# Editing a helical minibinder against a DUF1971 domain-containing protein

The target, a DUF1971 domain-containing protein from Pseudomonadota, or possibly one domain of it: MLKSLPADVRPYRRTPEFTESKIPKGLLKEHTTKPGVWGVIHVTQGLLEYRILATVPERHLLTPDKPGIVEPTVPHEVAPIGPVRFYVEFHAVSPEAGDPHP

The starting binder, 94 residues long: PPTPEELELEERLARELRAMVDRMLREMMRYMMRMMRRFERILRRLREAGADPRLVKAVEDEEYEFTKGMFSMMEDMMLDMLEVERLVAERRRQ

Predicted starting complex, target first:
Amino acid sequence: MLKSLPADVRPYRRTPEFTESKIPKGLLKEHTTKPGVWGVIHVTQGLLEYRILATVPERHLLTPDKPGIVEPTVPHEVAPIGPVRFYVEFHAVSPEAGDPHP
Amino acid sequence: PPTPEELELEERLARELRAMVDRMLREMMRYMMRMMRRFERILRRLREAGADPRLVKAVEDEEYEFTKGMFSMMEDMMLDMLEVERLVAERRRQ
Repeated sequence: MLKSLPADVRPYRRTPEFTESKIPKGLLKEHTTKPGVWGVIHVTQGLLEYRILATVPERHLLTPDKPGIVEPTVPHEVAPIGPVRFYVEFHAVSPEAGDPHP
Repeated sequence: PPTPEELELEERLARELRAMVDRMLREMMRYMMRMMRRFERILRRLREAGADPRLVKAVEDEEYEFTKGMFSMMEDMMLDMLEVERLVAERRRQ
């Protein structure tokens, strides 16, 4: 999992807070974002398993101190581990971002 | 080359469009969450009634496709708005 977002992306929307019993089904299995759309999974309370379903599969345990980075087009899914509160903040390339780097 | 008046108009209209798009994205998220709750109520009733597992699966798949489609549309709207903003910024540099 990447440690940080690219410098040229900025937040544009966040979801409401989800819980283990109130989560959109489109996030629970094999979800992808469109090209150029990044996400940050923020856990506010509890534990959330984050699975990256890339060529080299990854499993991460997200906590209030460890957010998850969602890369564009990479299949992923989340699985609550007991009671949890979390939200997703979407980022995309901003025309006002600093110098883009190749 | 664009005049200062053209650049100011373009920037003003882009800001107005961004404010409209931001409102639309917020309302789409609220709508998606409201419909998700309705799907979940129907699913709960079906499961409690012992409904055919194939029927339950079909409704689950419909909810999945609905929420997936809603996220896709919101992403498209935001990406289109960012392209507008990119074009306005590019015009200013001319």

Two binder helices face a site where the target offers nonpolar surface (Pro16, Phe18, Pro24, Leu27, Val37, Phe90), the ring of Tyr12, and positive charges (Arg13, Lys25, Lys34). Each mutant is compared with the parent sequence, meaning the best design so far. All structures and effects on binding are computed estimates, not measurements.

## Met33Phe and Asp76Tyr

Are Met33Phe and Asp76Tyr likely to hurt the interaction? Yes, predicted binding weakens. In the parent sequence, Met33 rests on the target's Pro16 and Phe18, and Asp76 forms a salt bridge with its Lys34. Tyrosine cannot supply that charge, but the mutant cannot be placed reliably, so its contacts are unknown.

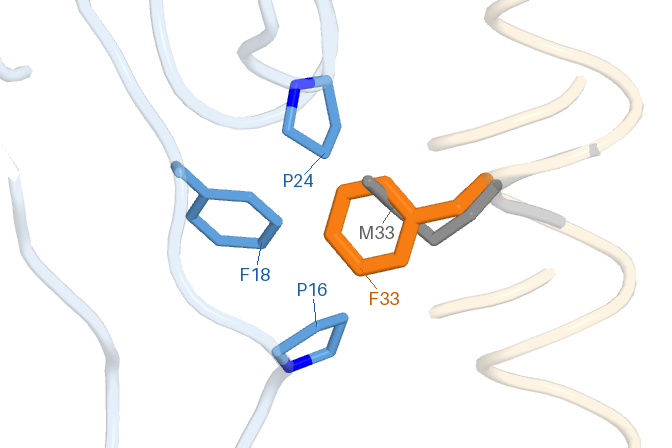
Met33Phe overlaid on the parent's pose, with the old side chain gray, the new one orange, and target Pro16, Phe18 and Pro24 blue. These views use one predicted model apiece and draw its polar contacts as dashes; the text goes by what most predictions agree on, which may be fewer bonds.

## Arg26Trp and Glu75Met

True or false: Arg26Trp with Glu75Met changes binding very little. False; modelled binding deteriorates. Binder Arg26 sits near target Arg13, while Glu75 lies against the target's Thr33, Lys34 and Val37 and hydrogen-bonds to the Lys34 backbone. Losing that bond may matter, though the new arrangement is uncertain.

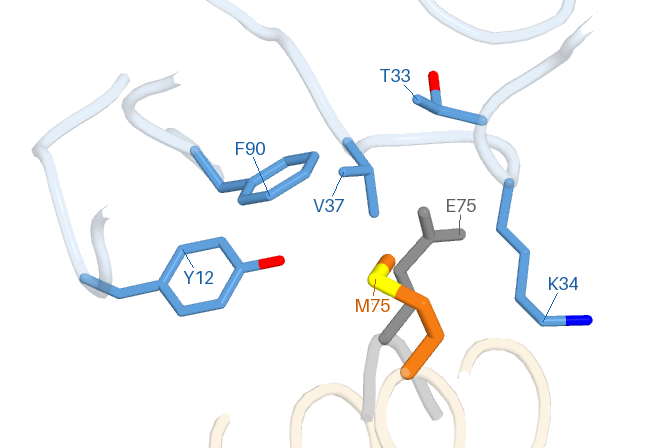
Glu75Met overlaid on the parent's pose, near target Thr33, Lys34 and Val37.

## Arg26Trp and Met33Trp

Is Arg26Trp with Met33Trp a neutral change? No, it is predicted to be detrimental. Two bulky rings may fit poorly where flexible chains faced target Arg13, Pro16 and Phe18, but without a dependable structure neither edit can be singled out.

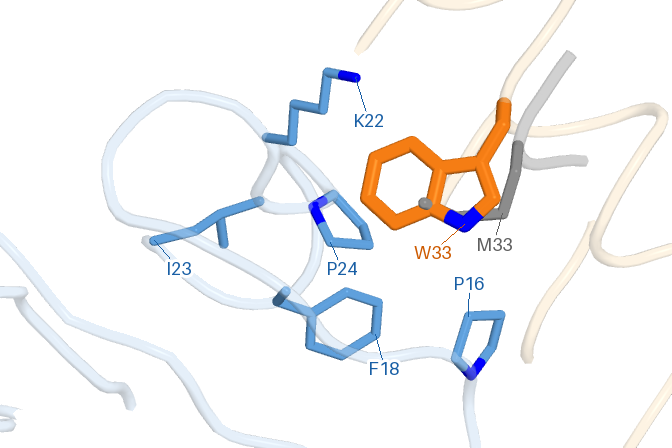
Met33Trp beside target Pro16, Phe18 and Lys22 through Pro24.

## Leu25Ile and Asp76Asn

Would you expect Leu25Ile and Asp76Asn to hurt? Yes, they probably do, by the prediction. Binder Leu25 only grazes target Arg13. Asparagine keeps roughly the shape of Asp76 without the charge that pairs with target Lys34, a plausible cost, although this mutant's placement is also unresolved.

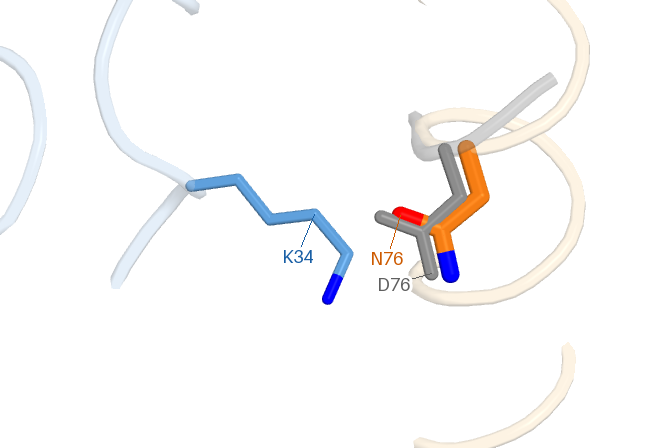
Asp76Asn beside target Lys34.

## Arg26Asp

True or false: Arg26Asp makes little difference. False; predicted binding improves greatly. On the binder's first helix, Arg26 holds a positive charge near target Arg13. Aspartate turns that likely repulsion into a salt bridge, and binder Leu25 now settles against Arg13 too. This mutant becomes the parent sequence.

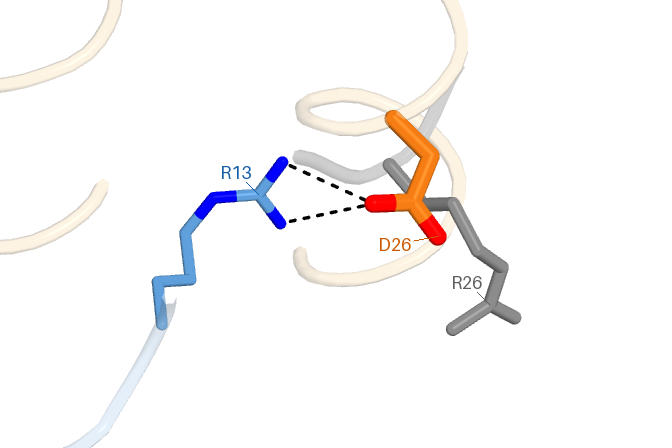
Arg26Asp beside target Arg13.

## Met81His

Is Met81His neutral as far as binding goes? Yes, the computed result is about the same. Neither side chain at this second-helix position keeps a steady hold on the target, and the parent sequence retains methionine.

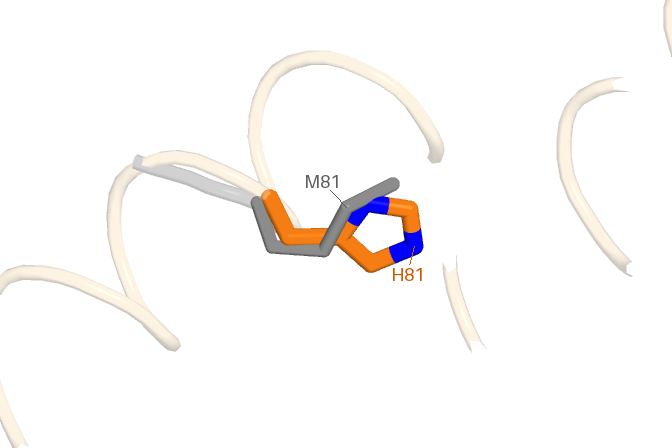
Met81His, with no target residue near enough to draw.

## Glu85Met

Is Glu85Met likely to harm the interaction? No, it is expected to stay about the same. Both side chains lean on target Pro95, suggesting that this contact needs no charge. Binder Arg18 gains a hydrogen bond to the backbone of target Tyr12, without evident benefit. The edit is not kept.

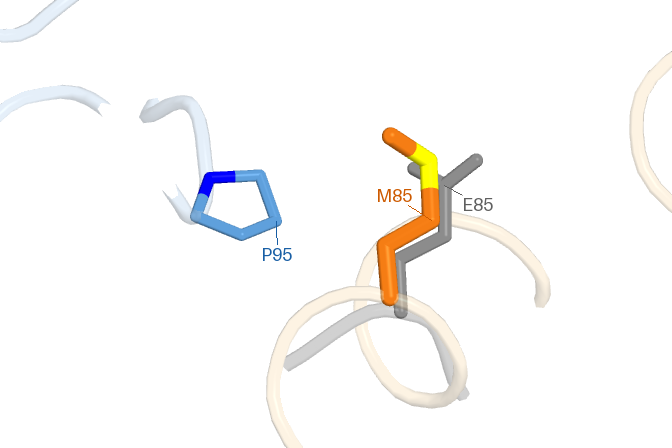
Glu85Met beside target Pro95.

## Asp26Arg and Met78Ile

True or false: Asp26Arg with Met78Ile leaves binding much as it is. False; predicted binding falls sharply. Arginine again faces target Arg13 in place of the salt bridge, whereas Ile78, like methionine, touches target Tyr12. Given the effect of Arg26Asp alone, the reversal is probably the main cause. New contacts elsewhere, including a salt bridge from binder Asp61 to target Lys29, do not compensate.

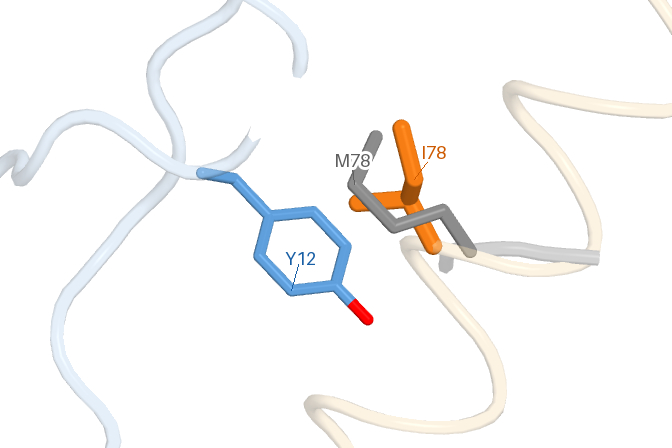
Met78Ile beside target Tyr12.

## Leu82Glu and Glu85Asp

Are Leu82Glu and Glu85Asp neutral together? No, they are modelled as detrimental. Binder Leu82 brushes target Ala92, and glutamate only skims Ala92 through Pro95, while Asp85 still meets Pro95. An unpartnered charge at position 82 might be costly, but the contacts give no clear explanation.

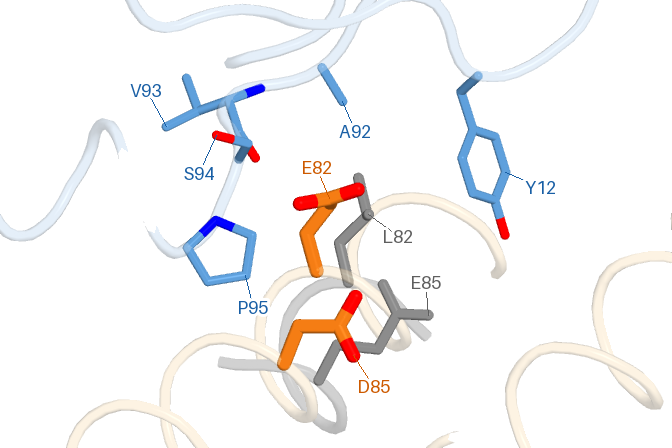
Leu82Glu and Glu85Asp near target Tyr12 and Ala92 through Pro95.

## Leu79Phe and Arg86Tyr

Could Leu79Phe and Arg86Tyr hurt the interaction? Yes, it is predicted to weaken. Tyr86 reaches the target's Val93, Pro95 and Asp99, but Phe79 loses leucine's contact with target Val37. Binder Met29 also leaves target Thr15, and Phe71 leaves target Pro24. The gains at the edge may come at the expense of central packing.

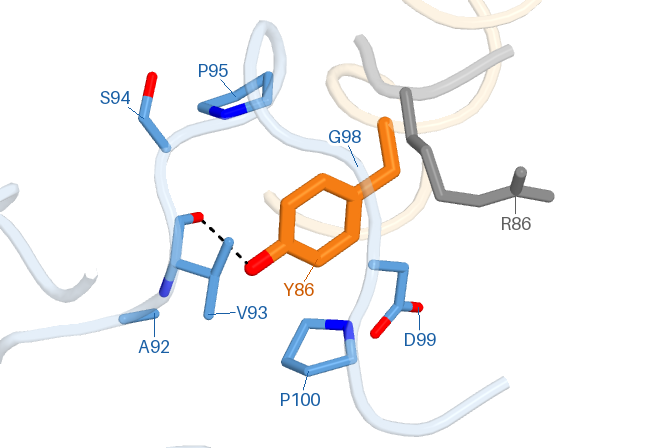
Arg86Tyr near target Val93, Pro95 and Asp99.

## Thr67Ser and Met78Ile

True or false: Thr67Ser with Met78Ile hardly alters binding. False; computed binding deteriorates. Serine keeps threonine's hydrogen bond to the backbone of target Gly26 but, lacking its methyl group, no longer presses on Pro24. Ile78 still meets target Tyr12. The lost packing is a plausible cause, though isoleucine may contribute.

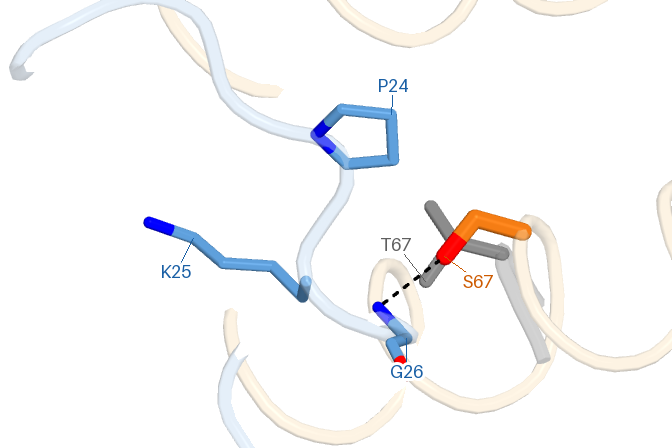
Thr67Ser beside target Pro24, Lys25 and Gly26.

## Arg37Glu and Glu60Asp

Is Arg37Glu with Glu60Asp a neutral change? No, it is predicted to be beneficial. Binder position 37 has no lasting target contact before or after. Nor does Glu60, yet the shorter Asp60 lies against target Lys25 and forms a salt bridge, and binder Glu63 gains one to the same lysine. This acidic cluster probably explains the gain, although neither edit is tested alone. Both enter the parent sequence.

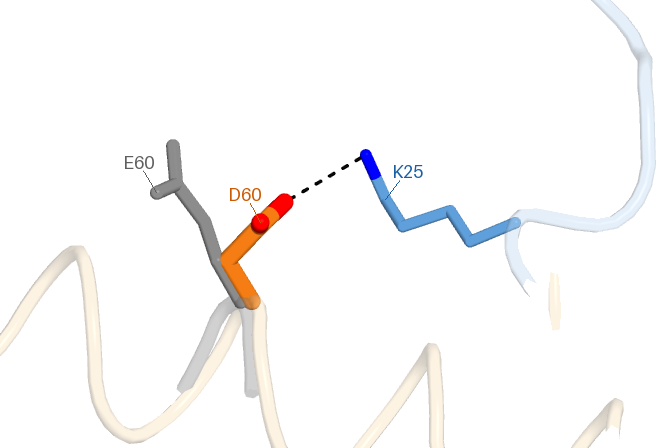
Glu60Asp beside target Lys25.

## Met33Phe and Glu63Asp

Are Met33Phe and Glu63Asp likely to do harm? Yes, modelled binding weakens. Phe33 keeps methionine's contact with target Phe18 and adds Pro16. Asp63 still touches target Lys25 but loses the salt bridge, and binder Arg47 now lies near that lysine. Poorer charge pairing may be responsible, though every mutant with a ring at position 33 has fared worse.

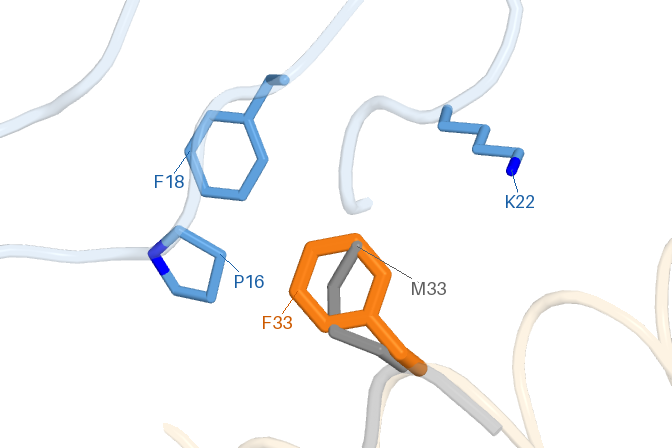
Met33Phe beside target Pro16, Phe18 and Lys22.

## Glu40Gln and Glu85Trp

True or false: Glu40Gln with Glu85Trp changes binding very little. True, as predicted here. Binder positions 40 and 63 both lose their salt bridges to target Lys25, while Trp85 adds target His101 to the Pro95 contact. The effects may cancel, or each may be small. The parent sequence stands.

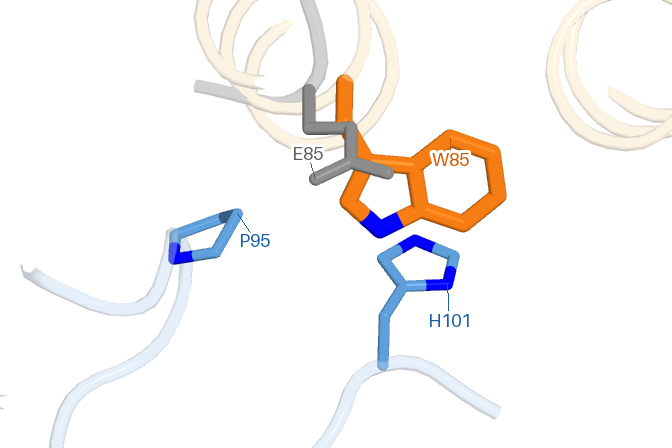
Glu85Trp beside target Pro95 and His101.

## Asp60Gln and Met78Leu

Are Asp60Gln and Met78Leu neutral for binding? No, they are computed to be detrimental. Leu78 preserves the contact with target Tyr12, but uncharged Gln60 lets go of target Lys25, and binder Glu63 loses its salt bridge as well. This again points to the acidic cluster, without clearing leucine.

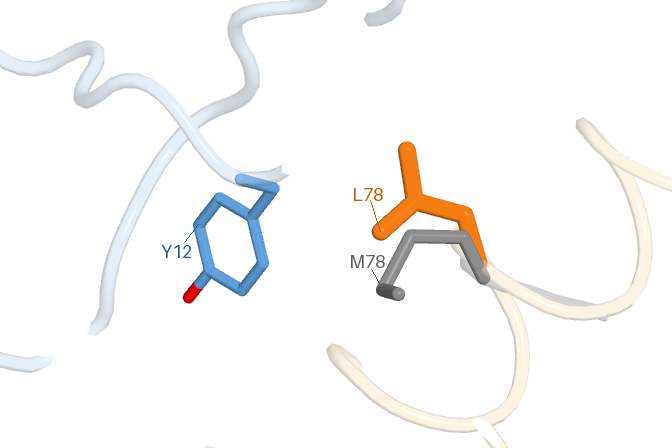
Met78Leu beside target Tyr12.

## Glu10Asp and Met81His

Would Glu10Asp and Met81His hurt the interaction? No, they are predicted to help. Binder position 10 makes no steady target contact either way. Unlike methionine, His81 now lies against target Tyr12 and hydrogen-bonds to it, as its polar ring allows. Met81His alone was neutral in an earlier parent sequence, so any benefit may depend on Asp10 or on the edits at 37 and 60. Both new edits are kept.

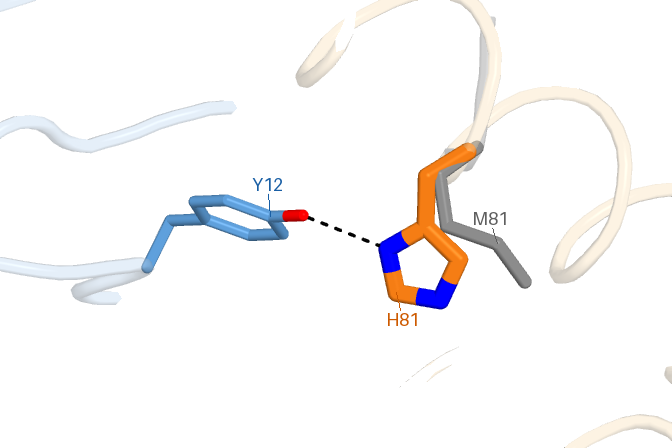
Met81His beside target Tyr12.

## What this target wants from a binder

The best design carries Glu10Asp, Arg26Asp, Arg37Glu, Glu60Asp and Met81His, and is predicted to bind far better than the start, with a confidently modelled interface.

Its sequence: PPTPEELELDERLARELRAMVDRMLDEMMRYMMRMMERFERILRRLREAGADPRLVKAVDDEEYEFTKGMFSMMEDMMLDHLEVERLVAERRRQ

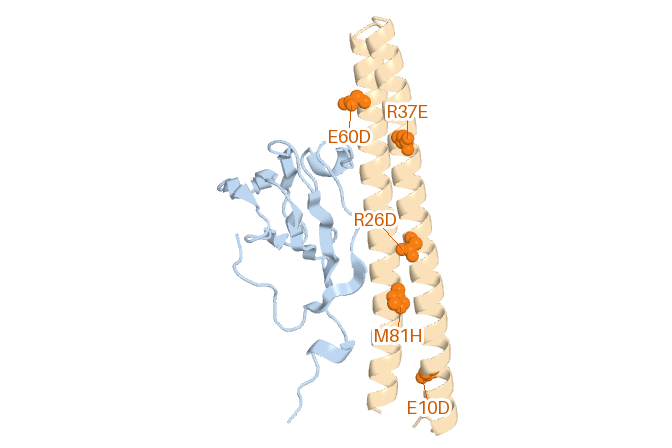
The final complex, with the target pale blue, the binder pale orange, and side chains that differ from the start as orange spheres.

The predictions favor acidic side chains facing the target's positive charges. The clearest case is binder Asp26 opposite Arg13. Paired edits also support Asp60 and Glu63 around target Lys25, and more tentatively Asp76 and Glu75 at target Lys34. Reach seems to matter alongside charge, since aspartate makes the salt bridge at 60 and glutamate makes it at 63.

Between these charges, the favored design keeps nonpolar packing: binder Met29, Met33 and Met36 along the target loop from Thr15 to Pro24, Thr67 and Phe71 on target Pro24, and Leu79 on target Val37. Binder Met78 and His81 meet target Tyr12, while position 85 appears fairly tolerant.

The predictions argue most strongly against arginine at binder position 26. With less certainty, because the edits come in pairs, they discourage aromatic rings at 33 or 79, serine at 67, replacing Met78, a charge at 82, and removing the charge at 60 or 76.